Stepwise mutation of a nanobody against the CapW WYL domain

The target was the WYL domain of CapW, a DNA-binding transcriptional repressor from Pseudomonas aeruginosa.

Target sequence: GRRLNADIVGVILRAIRETGFIEVFYQSLTDPEGGERMLSPHALVHDGNRWHVRAYCHKRKAFRDFSLTRIKCCKYVGQDR

Starting nanobody (numbered sequentially, not by an antibody scheme): QVQLVETGGGLVQPGGSLRLSCTASGFTFSDYSMRWVRQAPGKGLEWLSGIYLVNGYTTYADSVKGRFTISRDNAKNTLYLQMNSLQPDDTAVYFCAAEDRRSLFYDGGRDGIEYWGQGTQVTVSS

Predicted starting complex, target first:
């Protein structure tokens, strides 16, 4: 699998631990422009090939799995209300 | 009221450079991610570059990567596009566009773009 960015993983783990929000830039194969997402991460999941974060996506109002290598940058925003 | 005004377009020879500016008013500029988009004669809109609120991350379309540089100055409410090594295929109307970070919580539209500029013409010709 691809190498994971330790800074990004650290921000995600902090948000899981603190029940916090993160803002990410996510670029998928089907959306090469990418876009910003506000996420509430729940768990890191490995599917046998790659790591994902299972997170509530506030734009889509749903839990989604985001490939960690497709998160190009992220920022811890704050704790959940 | 809200305005995005592009300036800096014009006629330039192949291989030349231009710097486009997009000056914003009527909203809190620093709360918006910004894009440059162009429309060549007889063609659809082509996304070129974006600058985002998360860590100031920038993206570029393959067609302009390495030649164009997006930047912003929040104190001047201004977005920039430095365009180098211009070729005739770069001839287009260039637009800036803005998306409010709060739209991350409310999906009101498909592209998420809230404001568009009127555009500035760039013509690359000998």

All structures and binding effects described here were computed, and none was measured.

Step 1 applied Y52M/R101K/D107Q to the starting nanobody, the initial working design. Binder Y52 lay against target F25 and E36, R101 formed a salt bridge with target E23, and D107 touched target K59 and paired with R60. The mutated form was predicted to grip the target about as tightly and was not kept. M52 retained the tyrosine's partners, while K101 and Q107 made no lasting contact. New backbone hydrogen bonds, from binder S103 to target K59 and binder Y106 to target H58, may have offset the lost salt bridges.

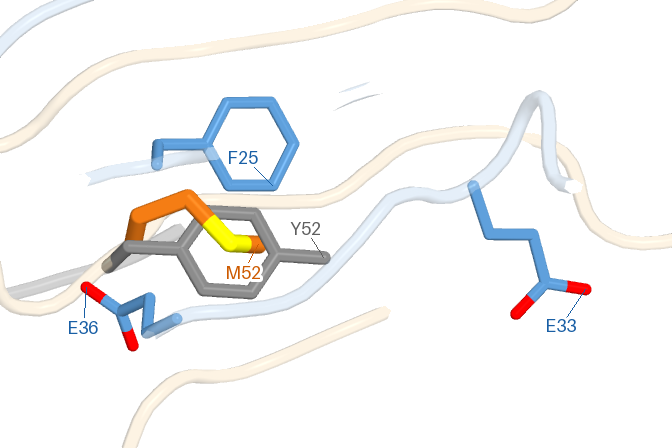
Y52M with target F25, E33 and E36, showing the old side chain in gray, the new one in orange and target residues in blue. Dashes in these pictures mark polar contacts in a single prediction; the text goes by what most predictions agree on, which may be fewer bonds.

Step 2 tested L53Y/N55Y/F105L. Binder L53 had a backbone hydrogen bond to target E36, N55 bonded to the backbone of target C74, and F105 rested on target M38 and H58 with a backbone bond to K61. Relative to the working design, the modelled interaction was much weaker. The binder could not be placed reliably, and no single mutation could be blamed.

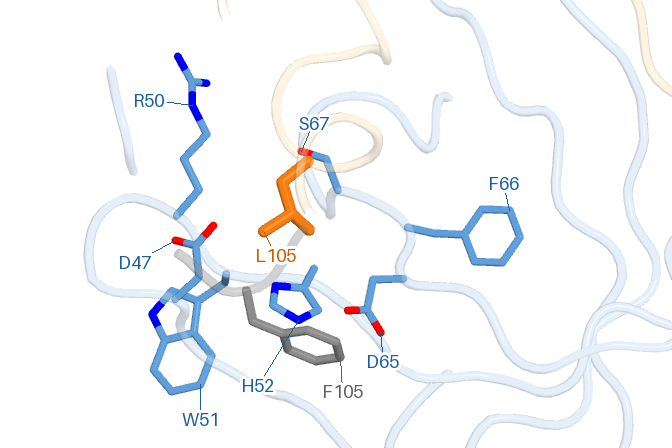
F105L, with the old binder overlaid on the new pose, beside target D47, R50, W51, H52, D65, F66 and S67.

Step 3 made N55W alone, replacing the CDR2 asparagine that bonded to target C74. Against the working design, predicted binding was weaker. The pose was uncertain, so contacts offered no explanation.

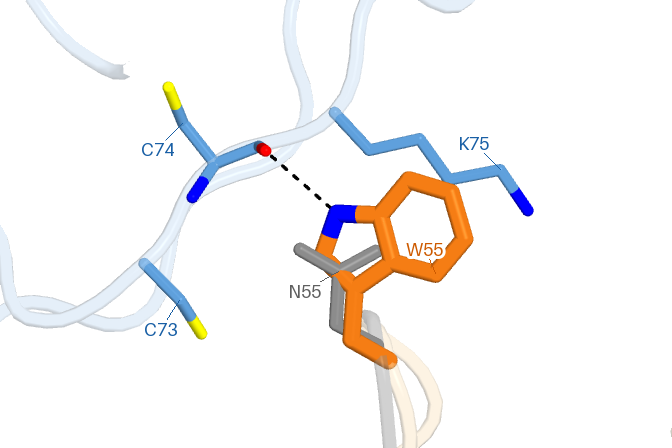
N55W with target C73, C74 and K75.

Step 4, Y57L, replaced a CDR2 tyrosine lying against target F25, K72 and C73. The prediction was a worse binder. No dependable pose emerged, but leucine may cover this patch less well than a broad aromatic ring.

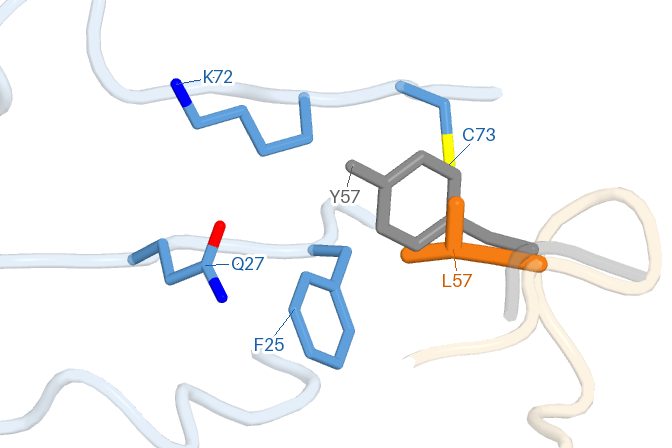
Y57L with target F25, Q27, K72 and C73.

Step 5, E99Q, neutralized a CDR3 glutamate that only grazed target K59. Binding was expected to be on par with the working design, which stayed unchanged. Q99 had no lasting contact. Elsewhere, binder R35 paired with target E33 while binder R101 approached the like-charged target K75, effects that may have cancelled.

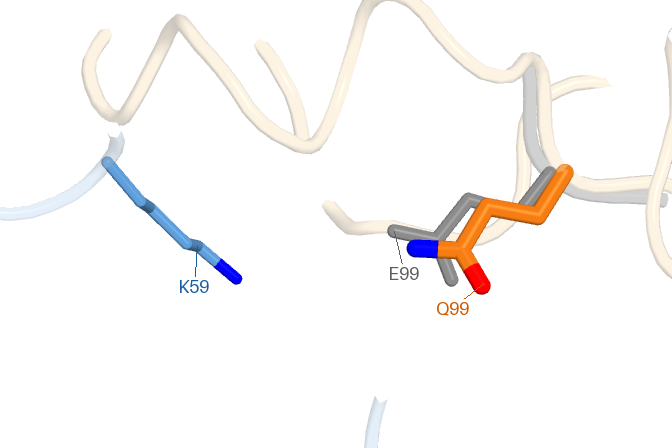
E99Q with target K59.

Step 6, N55Q/E99D/R101I, altered the binder residues that respectively bonded to target C74, grazed K59 and paired with E23. It was computed to be a large regression from the working design. The binding geometry was unresolved, although isoleucine could not have kept the salt bridge to E23.

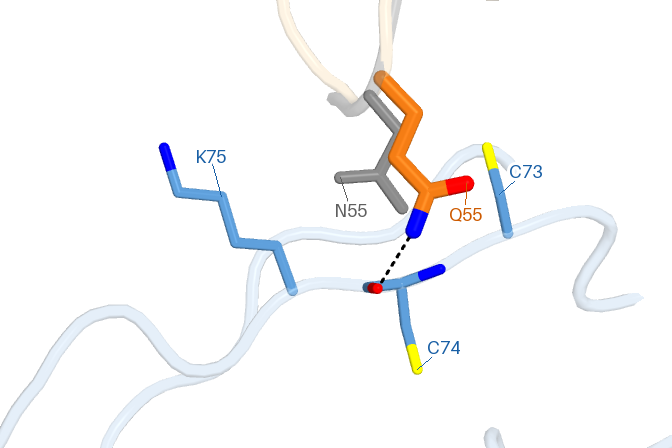
N55Q with target C73, C74 and K75.

Step 7 combined N55W/E99D/D107S. Binder N55 bonded to target C74, E99 grazed target K59, and D107 engaged target K59 and R60. This form was predicted to grip slightly more tightly and became the working design. W55 kept the bond to the C74 backbone and added packing against target K75, whereas D99 had no stable contact and S107 only brushed K59. Binder S33 gained a hydrogen bond to target E36, and binder R35 a salt bridge with target E33. An indole offers both a hydrogen-bond donor and a broad face, but N55W alone had fared worse, so any benefit apparently depended on the accompanying mutations.

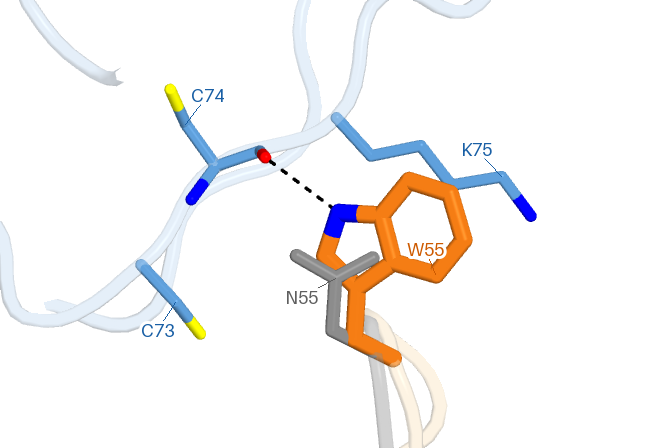
N55W beside target C73, C74 and K75.

Step 8 introduced Y32F/L104S. Binder Y32, in CDR1, had no lasting contact, while L104, in CDR3, covered target E23, E36, R37 and M38 and shared a backbone hydrogen bond with K59. Relative to the working design, the predicted interaction was much stronger, and both mutations were carried forward. F32 remained out of contact. S104 touched and hydrogen-bonded to target E36 and kept a backbone bond to K59, while binder F105 now reached target E23, E36 and R37. The small serine probably let the neighboring ring settle onto the surface that leucine had occupied.

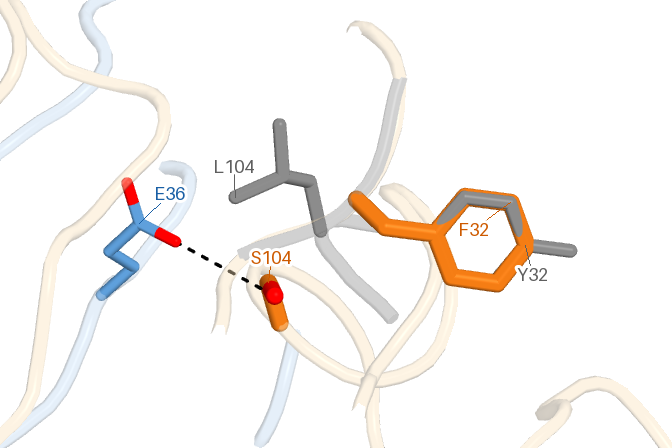
Y32F/L104S, with the old binder overlaid on the new pose, beside target E36.

Step 9 tested Y52F/S104N. Binder Y52 touched target F25 and E36, and S104 bonded to target E36 and K59. Compared with the working design, computed binding was far weaker. F52 kept the same partners, but the pose shifted, N104 moved onto target K61, and binder F105 lost target E23 and E36. Asparagine may have been too large here, though the missing tyrosine hydroxyl could also have mattered.

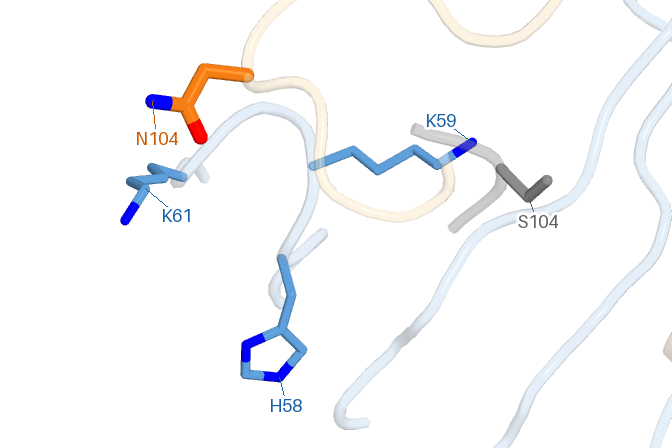
S104N, with the old binder overlaid on the new pose, beside target H58, K59 and K61.

Step 10 made F105Y/S107D/R110D. Binder F105 lay across target E23, E36, R37 and M38, bonding backbone to backbone with M38. Binder S107 skimmed target H58, K59 and K61, and R110 had no stable contact. The result was a much worse predicted binder. Without a trustworthy pose, the effects of the added hydroxyl and negative charges could not be traced.

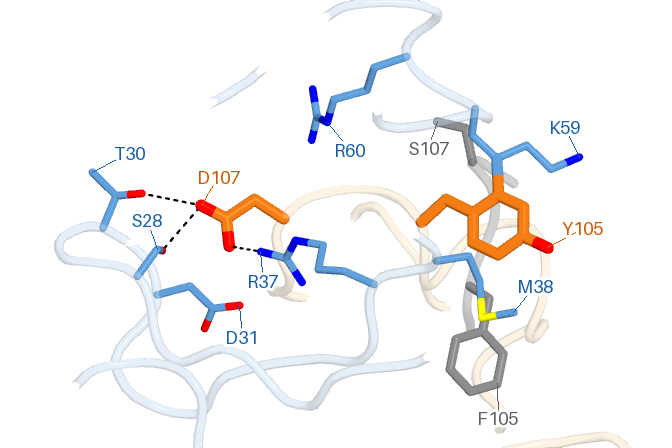
F105Y/S107D with target S28, T30, D31, R37, M38, K59 and R60.

Step 11 isolated F105Y, adding a hydroxyl to the ring on target E23, E36, R37 and M38. Binding was expected to be far weaker than the working design's. Y105 kept those neighbors and hydrogen-bonded to E23, but its backbone bond switched from target M38 to K59. Binder S104 lost its packing on E36 and its bond to K59, and binder Y106 left M38. Accommodating the hydroxyl seemingly displaced the loop, costing more than the new bond returned.

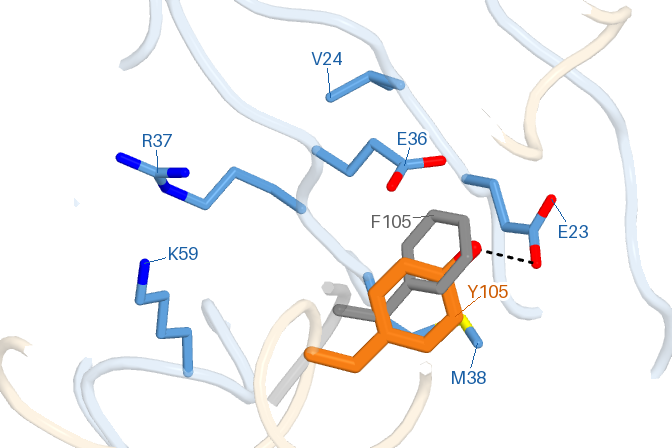
F105Y with target E23, V24, E36, R37, M38 and K59.

Step 12, S103E, changed a CDR3 serine in marginal contact with target K59. The prediction was a regression from the working design. E103 still only grazed that lysine and formed no salt bridge. Binder F105 again traded its backbone bond with target M38 for one with K59, and binder V54 exchanged target F25 for V24, suggesting an indirect disturbance of the fit.

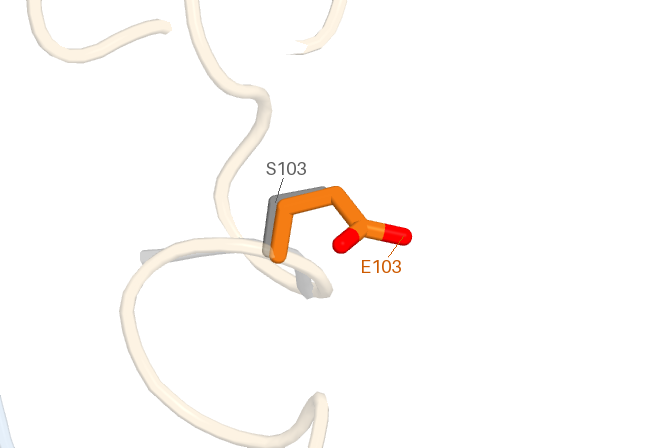
S103E, with no target residue near enough to be drawn.

Step 13, F105D/S107F, replaced the ring on target E23, E36, R37 and M38 and the serine skimming target H58, K59 and K61. This form was predicted to grip far less tightly. In a shifted pose, D105 formed salt bridges with target R37 and R64 but sat near the like-charged target D31, and F107 lay on target E33, G34 and G35. Binder R101 lost its pairing with target E23. The new salt bridges apparently could not replace the aromatic packing.

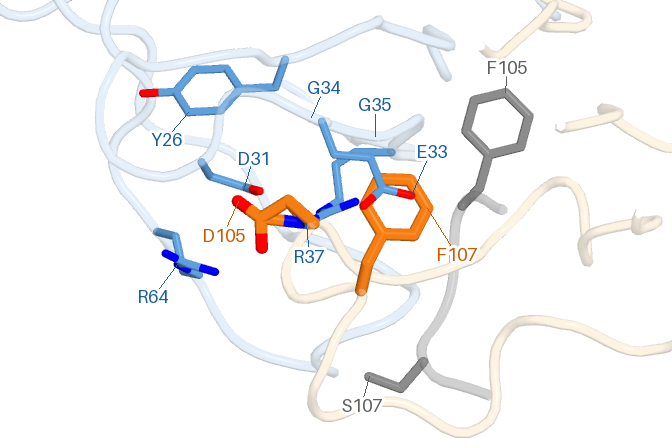
F105D/S107F, with the old binder overlaid on the new pose, beside target Y26, D31, E33, G34, G35, R37 and R64.

Step 14 tested L53H/F105V. Binder L53 had a backbone bond to target E36, and F105 spanned target E23 and E36 through M38. Relative to the working design, the computed interaction was much weaker. No reliable pose was found. Valine may be too short to span that surface, but its effect was not separated from that of L53H.

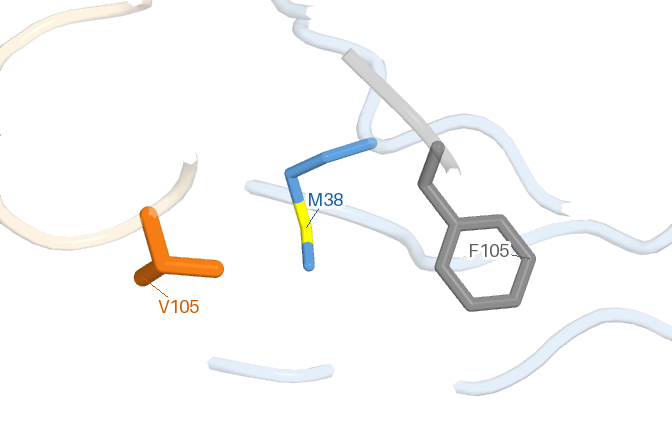
F105V, with the old binder overlaid on the new pose, beside target M38.

Step 15, S104L, restored leucine in place of the serine bonded to target E36 and K59, leaving binder F32 intact. Against the working design, predicted binding was far weaker. L104 touched E36 and K59 without hydrogen bonds, and binder F105 lost its packing on target E36 and R37 and its backbone bond to M38. This reversal pointed to serine as the main source of the gain in step 8, probably through both its hydroxyl and the room it left for F105.

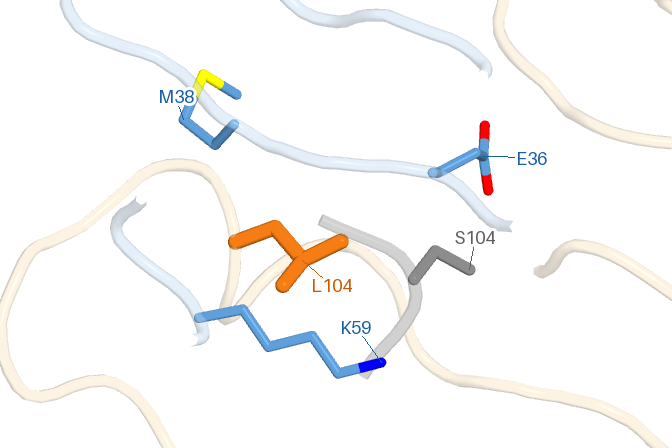
S104L, with the old binder overlaid on the new pose, beside target E36, M38 and K59.

Step 16 combined Y52M/R101Y/S107E. Binder Y52 touched target F25 and E36, R101 paired with target E23, and S107 skimmed target H58, K59 and K61. The variant was modelled as a much worse binder. Its placement was uncertain, though removing the positive charge opposite E23 may have contributed.

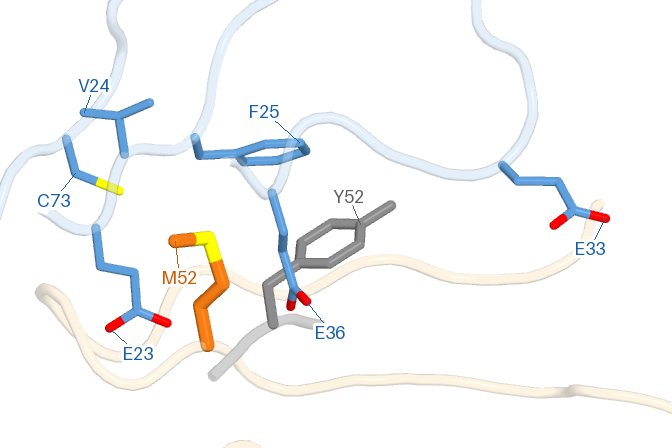
Y52M with target E23, V24, F25, E33, E36 and C73.

Step 17, Y57I/R101Y/F105Q, replaced the tyrosine on target F25, K72 and C73, the arginine paired with target E23, and the phenylalanine spanning target E23 and E36 through M38. Binding was expected to fall far below the working design's. No pose was convincing, but the result agreed with earlier losses on replacing either aromatic residue.

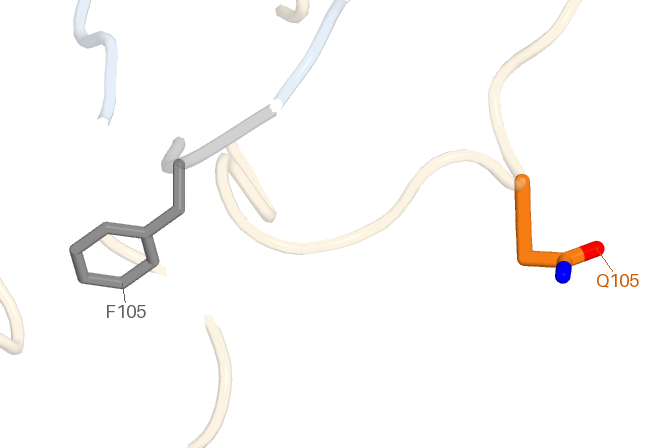
F105Q, with the old binder overlaid on the new pose and no target residue near enough to be drawn.

Step 18, T58I, changed a CDR2 threonine with no lasting target contact. It was predicted to be a slight improvement on the working design and was kept. I58 also stayed out of contact, so the contacts did not explain the gain.

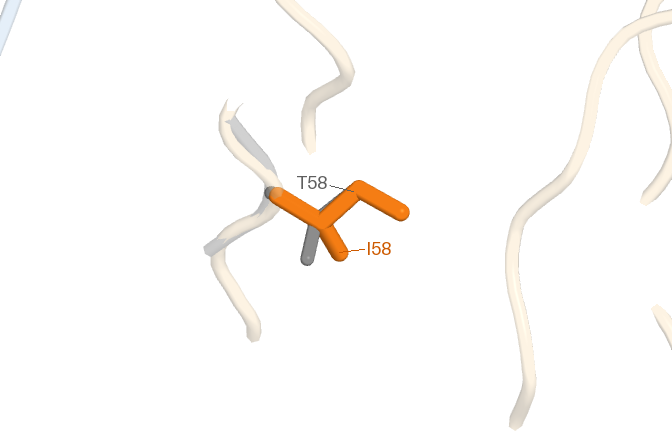
T58I, with no target residue near enough to be drawn.

The best design overall carried Y32F/N55W/T58I/E99D/L104S/D107S. It was predicted to bind far better than the starting nanobody, and its interface was modelled with confidence.

Final sequence: QVQLVETGGGLVQPGGSLRLSCTASGFTFSDFSMRWVRQAPGKGLEWLSGIYLVWGYITYADSVKGRFTISRDNAKNTLYLQMNSLQPDDTAVYFCAADDRRSSFYSGGRDGIEYWGQGTQVTVSS

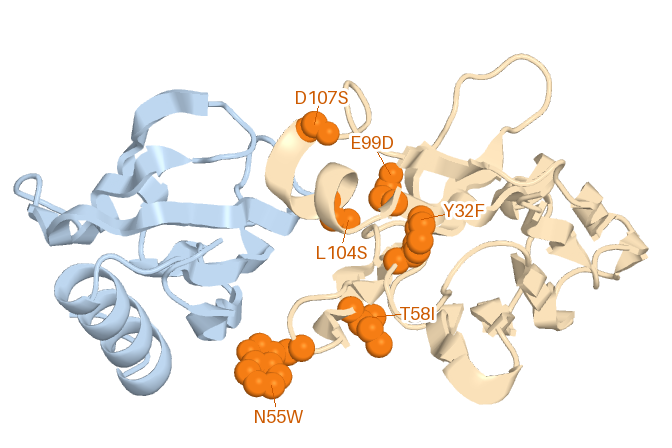
The whole final complex, with the target in pale blue, the binder in pale orange and side chains differing from the start as orange spheres.

Taken together, the predictions favored a binder that held the target's strands with both CDR2 and CDR3. In CDR3 they preferred phenylalanine at 105, lying across target E23, E36, R37 and M38 with a backbone bond to M38, next to a small hydrogen-bonding serine at 104. Binder Y106 extended this packing over target M38 and H58. In CDR2, aromatic Y52 and Y57 and compact V54 covered the surface around target F25 and C73, while position 55 donated a hydrogen bond to the target C74 backbone. Tryptophan there was favored only alongside E99D/D107S. The target's acidic residues were met by positive charges or hydrogen-bond donors: E23 by binder R101, E33 by binder R35, and E36 by binder S33, S104 and the CDR2 backbone.

The predictions disfavored larger residues at binder position 104, leucine at 57, glutamate at 103 and every variant that replaced F105, even with tyrosine. New hydrogen bonds or salt bridges did not improve predicted binding when they came at the expense of the fit of S104 and F105.